Engineer: The target is actin-related protein 2/3 complex subunit 3.

Target sequence: MPAYNSMFNDDPEVPRLIGNVPLLPLRTKTRGPAYVLPTANIPAHDSPDPDSESYDILDEVLSLFRANTFFRNFEIQGHADRLLIYGILFVSECLGKVRPTHSLRDATKEVMNVALDLNFSIPGDPGFPLNQMYEPPRDRQDAEQLRQYLSQVRQELSTRLLARVYEDSEDGKPSKWWLSFTKRKFMGKSL

Starting binder sequence: PSDLEILKIKYEEMLNFFKSNGFDSPEDVEKFKKIFLEIMRDYLKGLKNQELYEELKKWVKEQ

Computed backbone of the complex, before any changes:
Amino acid sequence: MPAYNSMFNDDPEVPRLIGNVPLLPLRTKTRGPAYVLPTANIPAHDSPDPDSESYDILDEVLSLFRANTFFRNFEIQGHADRLLIYGILFVSECLGKVRPTHSLRDATKEVMNVALDLNFSIPGDPGFPLNQMYEPPRDRQDAEQLRQYLSQVRQELSTRLLARVYEDSEDGKPSKWWLSFTKRKFMGKSL
Amino acid sequence: PSDLEILKIKYEEMLNFFKSNGFDSPEDVEKFKKIFLEIMRDYLKGLKNQELYEELKKWVKEQ
């Protein structure tokens, strides 16, 4: 099996980099440094077609999360793969906050506490788990921009994930077909 | 092993994973097949290998 790498590595426009993390465009209403993509007229639990101008790296993260917990054949061939890895790890952290007994409201509270917390580590911080694969920001101003970008990523992933986890819930409880993946760690790492 | 054989191994690995989480009724197994194909459709589309997905889909339906 070939290693998976992000379709956004092939983007003809060169993204802005902080360290080696690309500030790829996002479909989001959360304020921050990301270039904002057009909204999609689709259900909150769905992604636009990958050929759509509104398809972003976070749609890719969510579509591939469950597959990537079983494949150990992941390779960095471009900068977008670092953002894909980060997003997959963050989705795993969010799922870890959801209990089988949580309503959507309870799960949203727990997950958004994580997503809104600005004290997370970024590349270059001692606690960042993947420092050997990432370059730190060159200075404090870049570090602040990267933190704000990753905050947009975290908040948007949280919202989109929760929509999927509760999409077809008949009893108001989270999907077992998502929660089971809390027992497998991508790359053996957590944020 | 061929790519298809690798994916068949991942099918069994994932099925056993769900069974170990208590999803082993006949209804759970049928739901698993649908979930597995959704996951692999997206993964193989990202790898630009629709042919492999169609081969896998045919095999899964025979299980």

Analyst: All the structures and binding outcomes we discuss are computed predictions, not measurements.

Engineer: The first candidate is F18Y, in the binder's first helix. How does it compare with the start?

Analyst: It is predicted to diminish binding. The binder's Phe18 rests against Trp177, Ser180 and Phe181 of the target, and tyrosine keeps those neighbors. Its added hydroxyl may be poorly suited to this largely aromatic patch. Elsewhere, binder Leu7 and Met40 lose touch with target Phe71. The starting design stays.

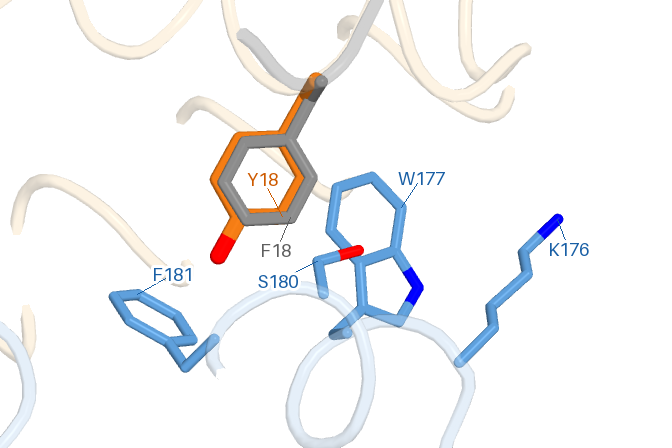
F18Y is shown beside target Trp177, Ser180 and Phe181, with the old side chain gray, the new one orange and the target's residues blue. Each close-up shows one of several predicted models, with close polar atoms joined by dashes; the discussion ignores those that don't recur across predictions.

Engineer: What about D42H together with L47D, both in the second helix?

Analyst: The pair is computed to be unfavorable. Histidine touches target Ser63 as the aspartate does, but Asp47 has no steady partner, whereas leucine lies against target Pro2 and Tyr4. Losing that nonpolar contact is a plausible cause, though the two replacements cannot be separated here.

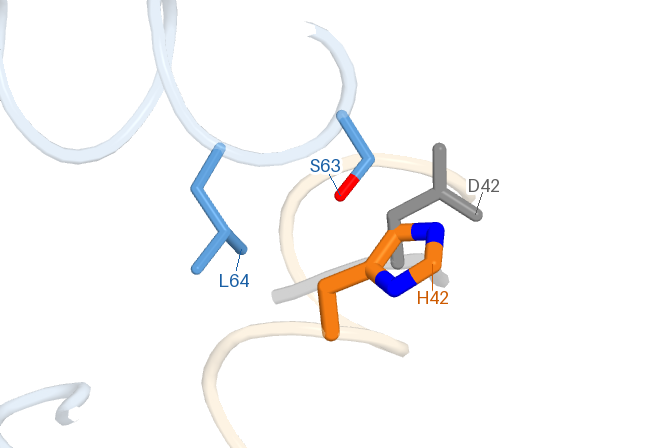
D42H is shown with target Ser63 and Leu64.

Engineer: Back in the first helix, what does F18D do?

Analyst: It is expected to reduce affinity sharply. Aspartate only grazes target Trp177 and Ser180 and no longer reaches Phe181, while the binder's Phe17 loses target Phe70. A short, charged side chain probably cannot cover the surface that the ring does, and it is costly to pull out of water.

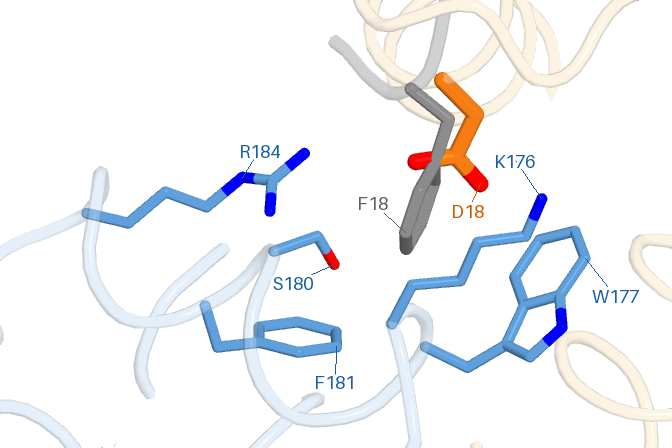
F18D appears with target Trp177, Ser180, Phe181 and Arg184.

Engineer: And I39F, in the middle of the second helix?

Analyst: That is predicted to be very harmful. Phenylalanine meets target Arg66 and Ala67 just as isoleucine does, but farther along the binder, Tyr43 loses target Ala67 and Leu47 loses target Tyr4. The larger ring may keep the helix from settling, even though binder Asp42 gains a hydrogen bond to target Ser63.

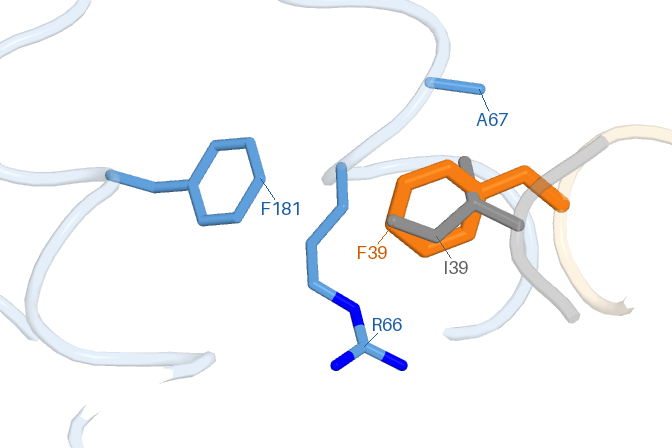
I39F is drawn with target Arg66, Ala67 and Phe181.

Engineer: How does the same helix take I35F with D42T?

Analyst: The combination is computed to be strongly unfavorable. Binder Ile35 touches target Trp177, and phenylalanine adds Arg66 and Phe181. Position 42 trades target Ser63 for Leu64. Meanwhile the binder's first helix gives up contacts with target Met1, Phe71 and Ser180. Extra bulk at 35 might shift the binder, but the threonine could share the blame.

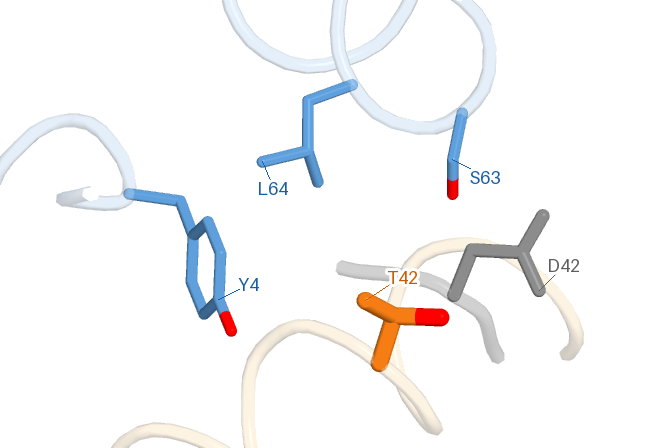
D42T is shown near target Tyr4, Ser63 and Leu64.

Engineer: What happens with I39Y and D42Q?

Analyst: Together they are predicted to diminish binding greatly. Tyr39 leaves target Arg66, keeps Ala67, reaches Tyr4, Leu64 and Phe71, and hydrogen-bonds to Asn68. Gln42 touches target Pro50 and hydrogen-bonds to Tyr55 and Ser63. However, binder Phe18 loses target Ser180, and binder Asn21 loses target Lys183. I infer that the new contacts come with a shifted pose that fits less well overall.

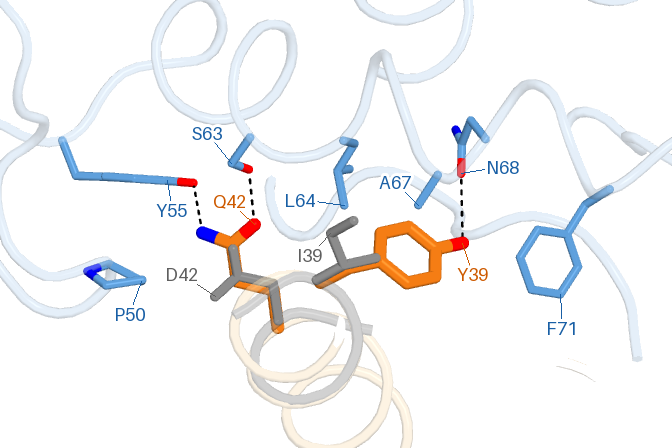
I39Y and D42Q are shown with the old binder laid onto the new pose, near target Tyr55, Ser63, Asn68 and Phe71.

Engineer: How does K10S, in the first helix, fare?

Analyst: It is predicted to be harmless, with no clear gain. The binder's lysine hydrogen-bonds to the backbone of target Phe70 and leans on Phe71. Serine keeps only the Phe71 contact, which suggests that the bond adds little, perhaps because water can take its place. The replacement is not carried forward.

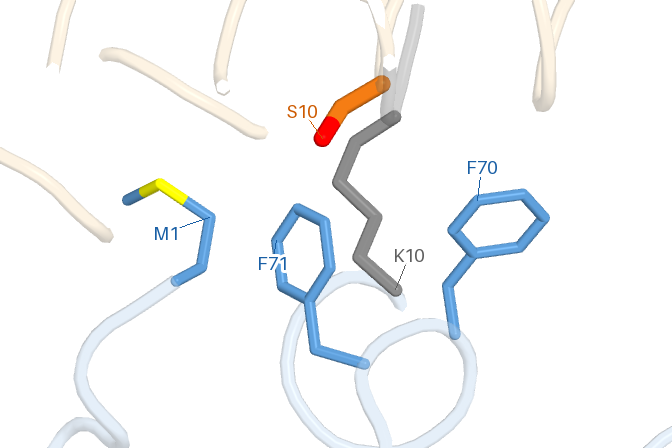
K10S appears beside target Met1, Phe70 and Phe71.

Engineer: Suppose each of the first two helices changes, with M14V and I39R?

Analyst: That candidate is expected to reduce affinity severely. In the starting binder, Met14 touches target Phe70, and Ile39 touches target Arg66 and Ala67. The variant cannot be placed reliably on the target, so its contacts are unknown. Arginine might be repelled by Arg66, and valine might fall short of Phe70, but both ideas are conjecture.

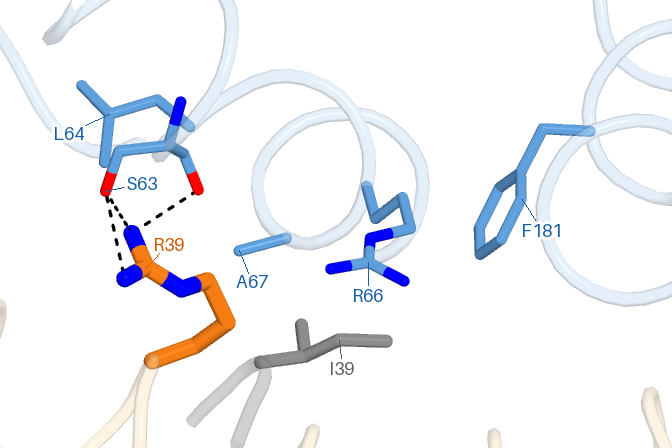
I39R is drawn with target Ser63, Arg66, Ala67 and Phe181.

Engineer: What about D3L, near the binder's N-terminus?

Analyst: Predicted binding is essentially unchanged. Aspartate touches target Met1 and hydrogen-bonds to its backbone, while leucine sits against target Pro2. Binder Lys10 picks up Met1 but loses its bond to target Phe70. These exchanges appear to balance, and the start remains the best design so far.

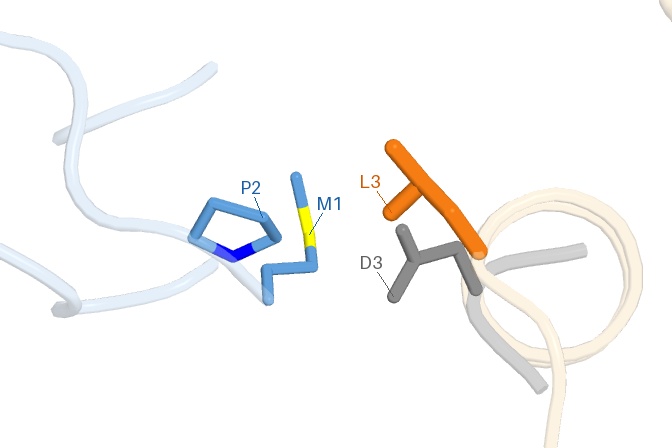
D3L is shown with target Met1 and Pro2.

Engineer: What does I35V do in the second helix?

Analyst: It is predicted to boost binding. Both isoleucine and valine lie against target Trp177, so the contacts alone do not explain the gain. Valine is branched and nonpolar like isoleucine but one carbon smaller, which may let the helix sit more comfortably beside the indole ring. This becomes the best design so far, and Val35 is carried forward.

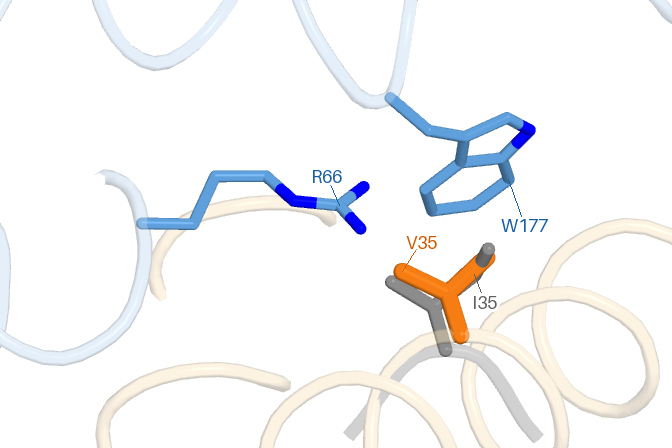
I35V appears with target Arg66 and Trp177.

Engineer: With Val35 in place, how does F18Y fare?

Analyst: It is computed to be unfavorable here too. Tyrosine now hydrogen-bonds to the backbone of target Trp177 and still touches Trp177 and Ser180, but it lacks phenylalanine's contact with Phe181. Binder Leu47 also loses target Tyr4. Even with a bonding partner, the hydroxyl seems to cost more than it returns.

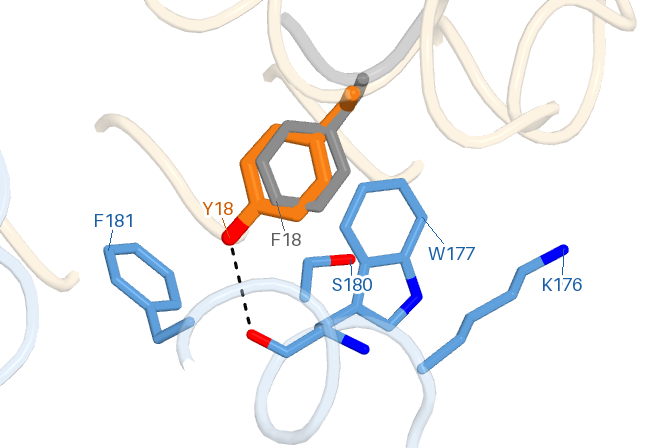
F18Y is drawn with target Lys176, Trp177, Ser180 and Phe181.

Engineer: And D42L on its own?

Analyst: This replacement is predicted to be harmful. Leucine touches target Ser63 as aspartate does, while the salt bridge between binder Lys45 and target Asp49 disappears. A small polar side chain may suit the serine's surroundings better than a greasy one, although the unchanged contact at 42 leaves the cause uncertain.

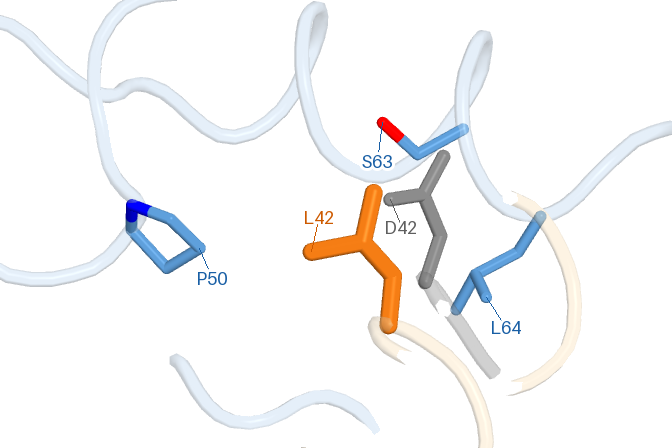
D42L is shown beside target Pro50, Ser63 and Leu64.

Engineer: What comes of pairing D3V with M14Y in the first helix?

Analyst: The pair is computed to be neutral. Valine stays against target Met1 but has no side-chain group to keep aspartate's hydrogen bond. Tyrosine retains methionine's contact with target Phe70, adds Thr69 and bonds to the backbone of that threonine. Either both replacements are tolerated or their effects cancel. Neither is kept.

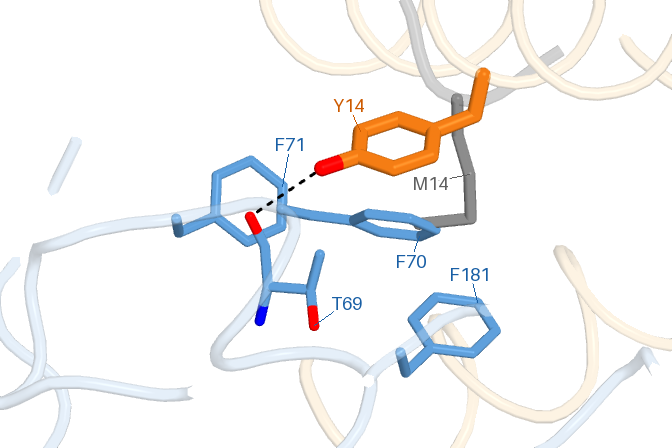
M14Y appears with target Thr69, Phe70, Phe71 and Phe181.

Engineer: How about D28E and M40Y, in the second helix?

Analyst: They are expected to reduce affinity. Glutamate preserves aspartate's salt bridge to target Lys176, whereas position 40 moves from target Phe71 to Ala67. Binder Asp42 and Lys45 also part from target Ser63 and Pro50, respectively. A rigid ring may fit less easily than flexible methionine, but this candidate does not isolate it.

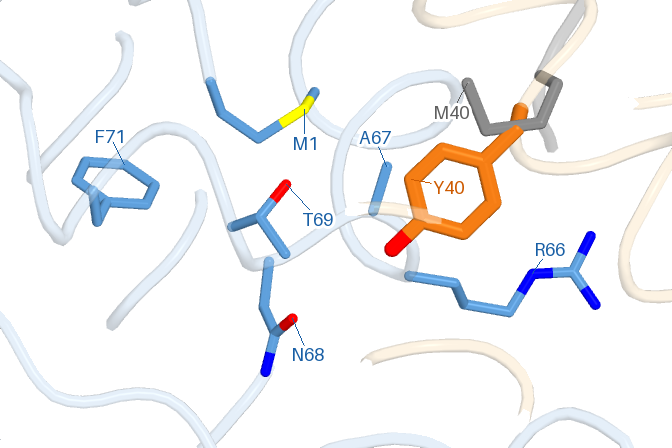
M40Y is drawn with target Met1, Ala67 and Phe71.

Engineer: What about F17S in the first helix, with F23I in the loop after it?

Analyst: This pair is expected to enhance affinity. Binder Phe17 touches target Phe70, Ser180 and Arg184, while serine makes no lasting contact. In the best design so far, Phe23 touches target Lys176, and isoleucine reaches Trp177 as well. Binder Met14 and Ile39 gain target Phe181, and Met40 gains target Phe70. Trimming the rings may let neighboring side chains settle closer, though neither replacement can take sole credit. Both are carried forward with Val35.

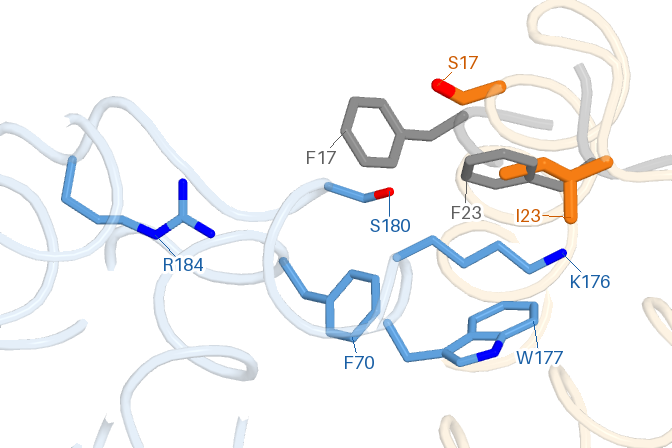
F23I and F17S are shown with target Phe70, Lys176, Trp177, Ser180 and Arg184.

Engineer: On that design, what does L44F do in the second helix?

Analyst: It is computed to be highly unfavorable. Leucine only brushes target Met1, and phenylalanine presses against it more fully. Yet binder Asp3 loses its hydrogen bond to the Met1 backbone, and binder Tyr43 loses target Phe74. The ring may crowd the target's N-terminus out of position.

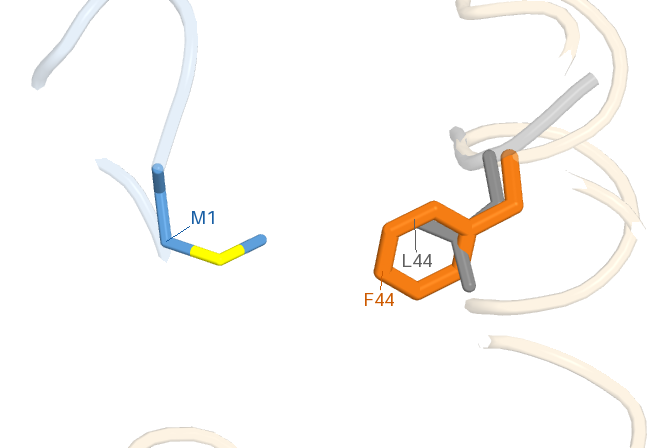
L44F appears beside target Met1.

Engineer: And L47V, toward the end of that helix?

Analyst: Valine there is predicted to diminish binding. It touches the same target residues as leucine, Pro2 and Tyr4, so the contacts offer no clear explanation. Its shorter reach may make for a looser fit, and valine is generally less at home in a helix. Leucine stays.

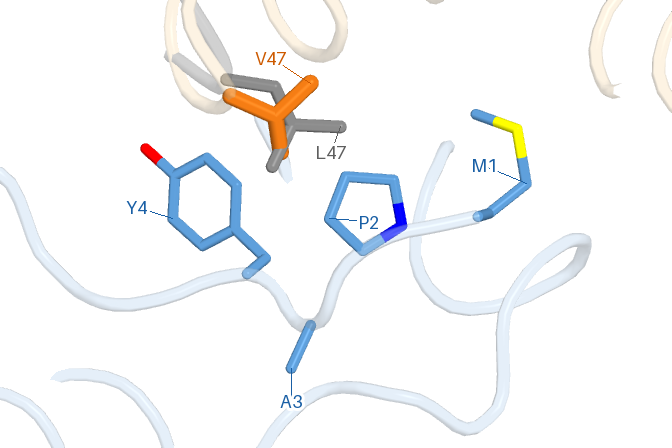
L47V is drawn with target Met1, Pro2, Ala3 and Tyr4.

Engineer: What does L47K do at the same spot?

Analyst: It is predicted to be very harmful. Lysine keeps target Tyr4 but loses Pro2. Binder Asp3 no longer bonds to target Met1, and binder Tyr43 loses both its hydrogen bond to target Asn73 and its contact with Phe74. A charged tip probably suits this nonpolar spot poorly and unsettles the contacts around it.

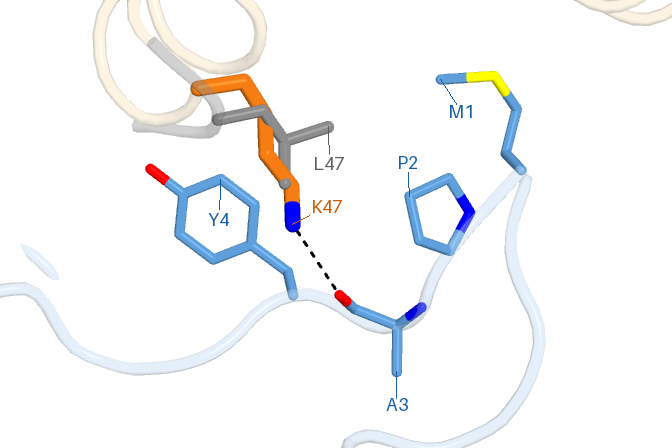
L47K is shown near target Met1, Pro2, Ala3 and Tyr4.

Engineer: Which design ranks highest overall?

Analyst: The one carrying F17S, F23I and I35V. It is predicted to bind better than the start, and its interface is modelled with confidence.

Final binder sequence: PSDLEILKIKYEEMLNSFKSNGIDSPEDVEKFKKVFLEIMRDYLKGLKNQELYEELKKWVKEQ

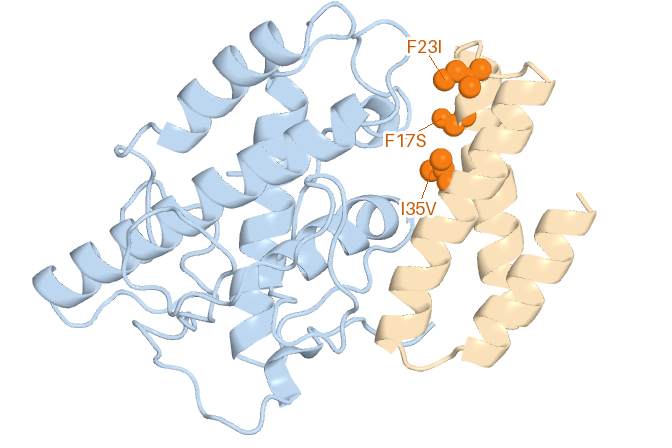
The whole final complex is shown with the target pale blue, the binder pale orange and the side chains that differ from the start as orange spheres.

Engineer: So what does this target want from a binder?

Analyst: The predictions favor a nonpolar face with carefully sized side chains. Around target Trp177 and Phe181, they prefer phenylalanine at binder position 18 over tyrosine and especially aspartate, and a small valine at 35. Serine at 17 and isoleucine at 23 are favored as a pair over two aromatic rings. Beside target Arg66 and Ala67, isoleucine suits position 39, and every candidate with something larger there is predicted to bind far worse.

Binder Met14 and Met40 cover target Phe70, and binder Tyr43 spans target Tyr4, Leu64, Ala67 and Phe71, though no candidate tests that tyrosine. Near the target's N-terminus, the predictions favor leucine at both 44 and 47. Among the polar positions, aspartate is preferred at 42, while 3 and 10 seem tolerant. Binder Asp28, Lys31 and Glu38 form modelled salt bridges with target Lys176, Asp168 and Arg66, respectively, but their individual worth is untested.

The predictions argue against charge at 18 or 47, a shorter side chain at 47, and added bulk at 39, 44 and probably 35. On this surface, they favor a side chain that leaves its neighbors room to fit over a larger one that adds contacts of its own.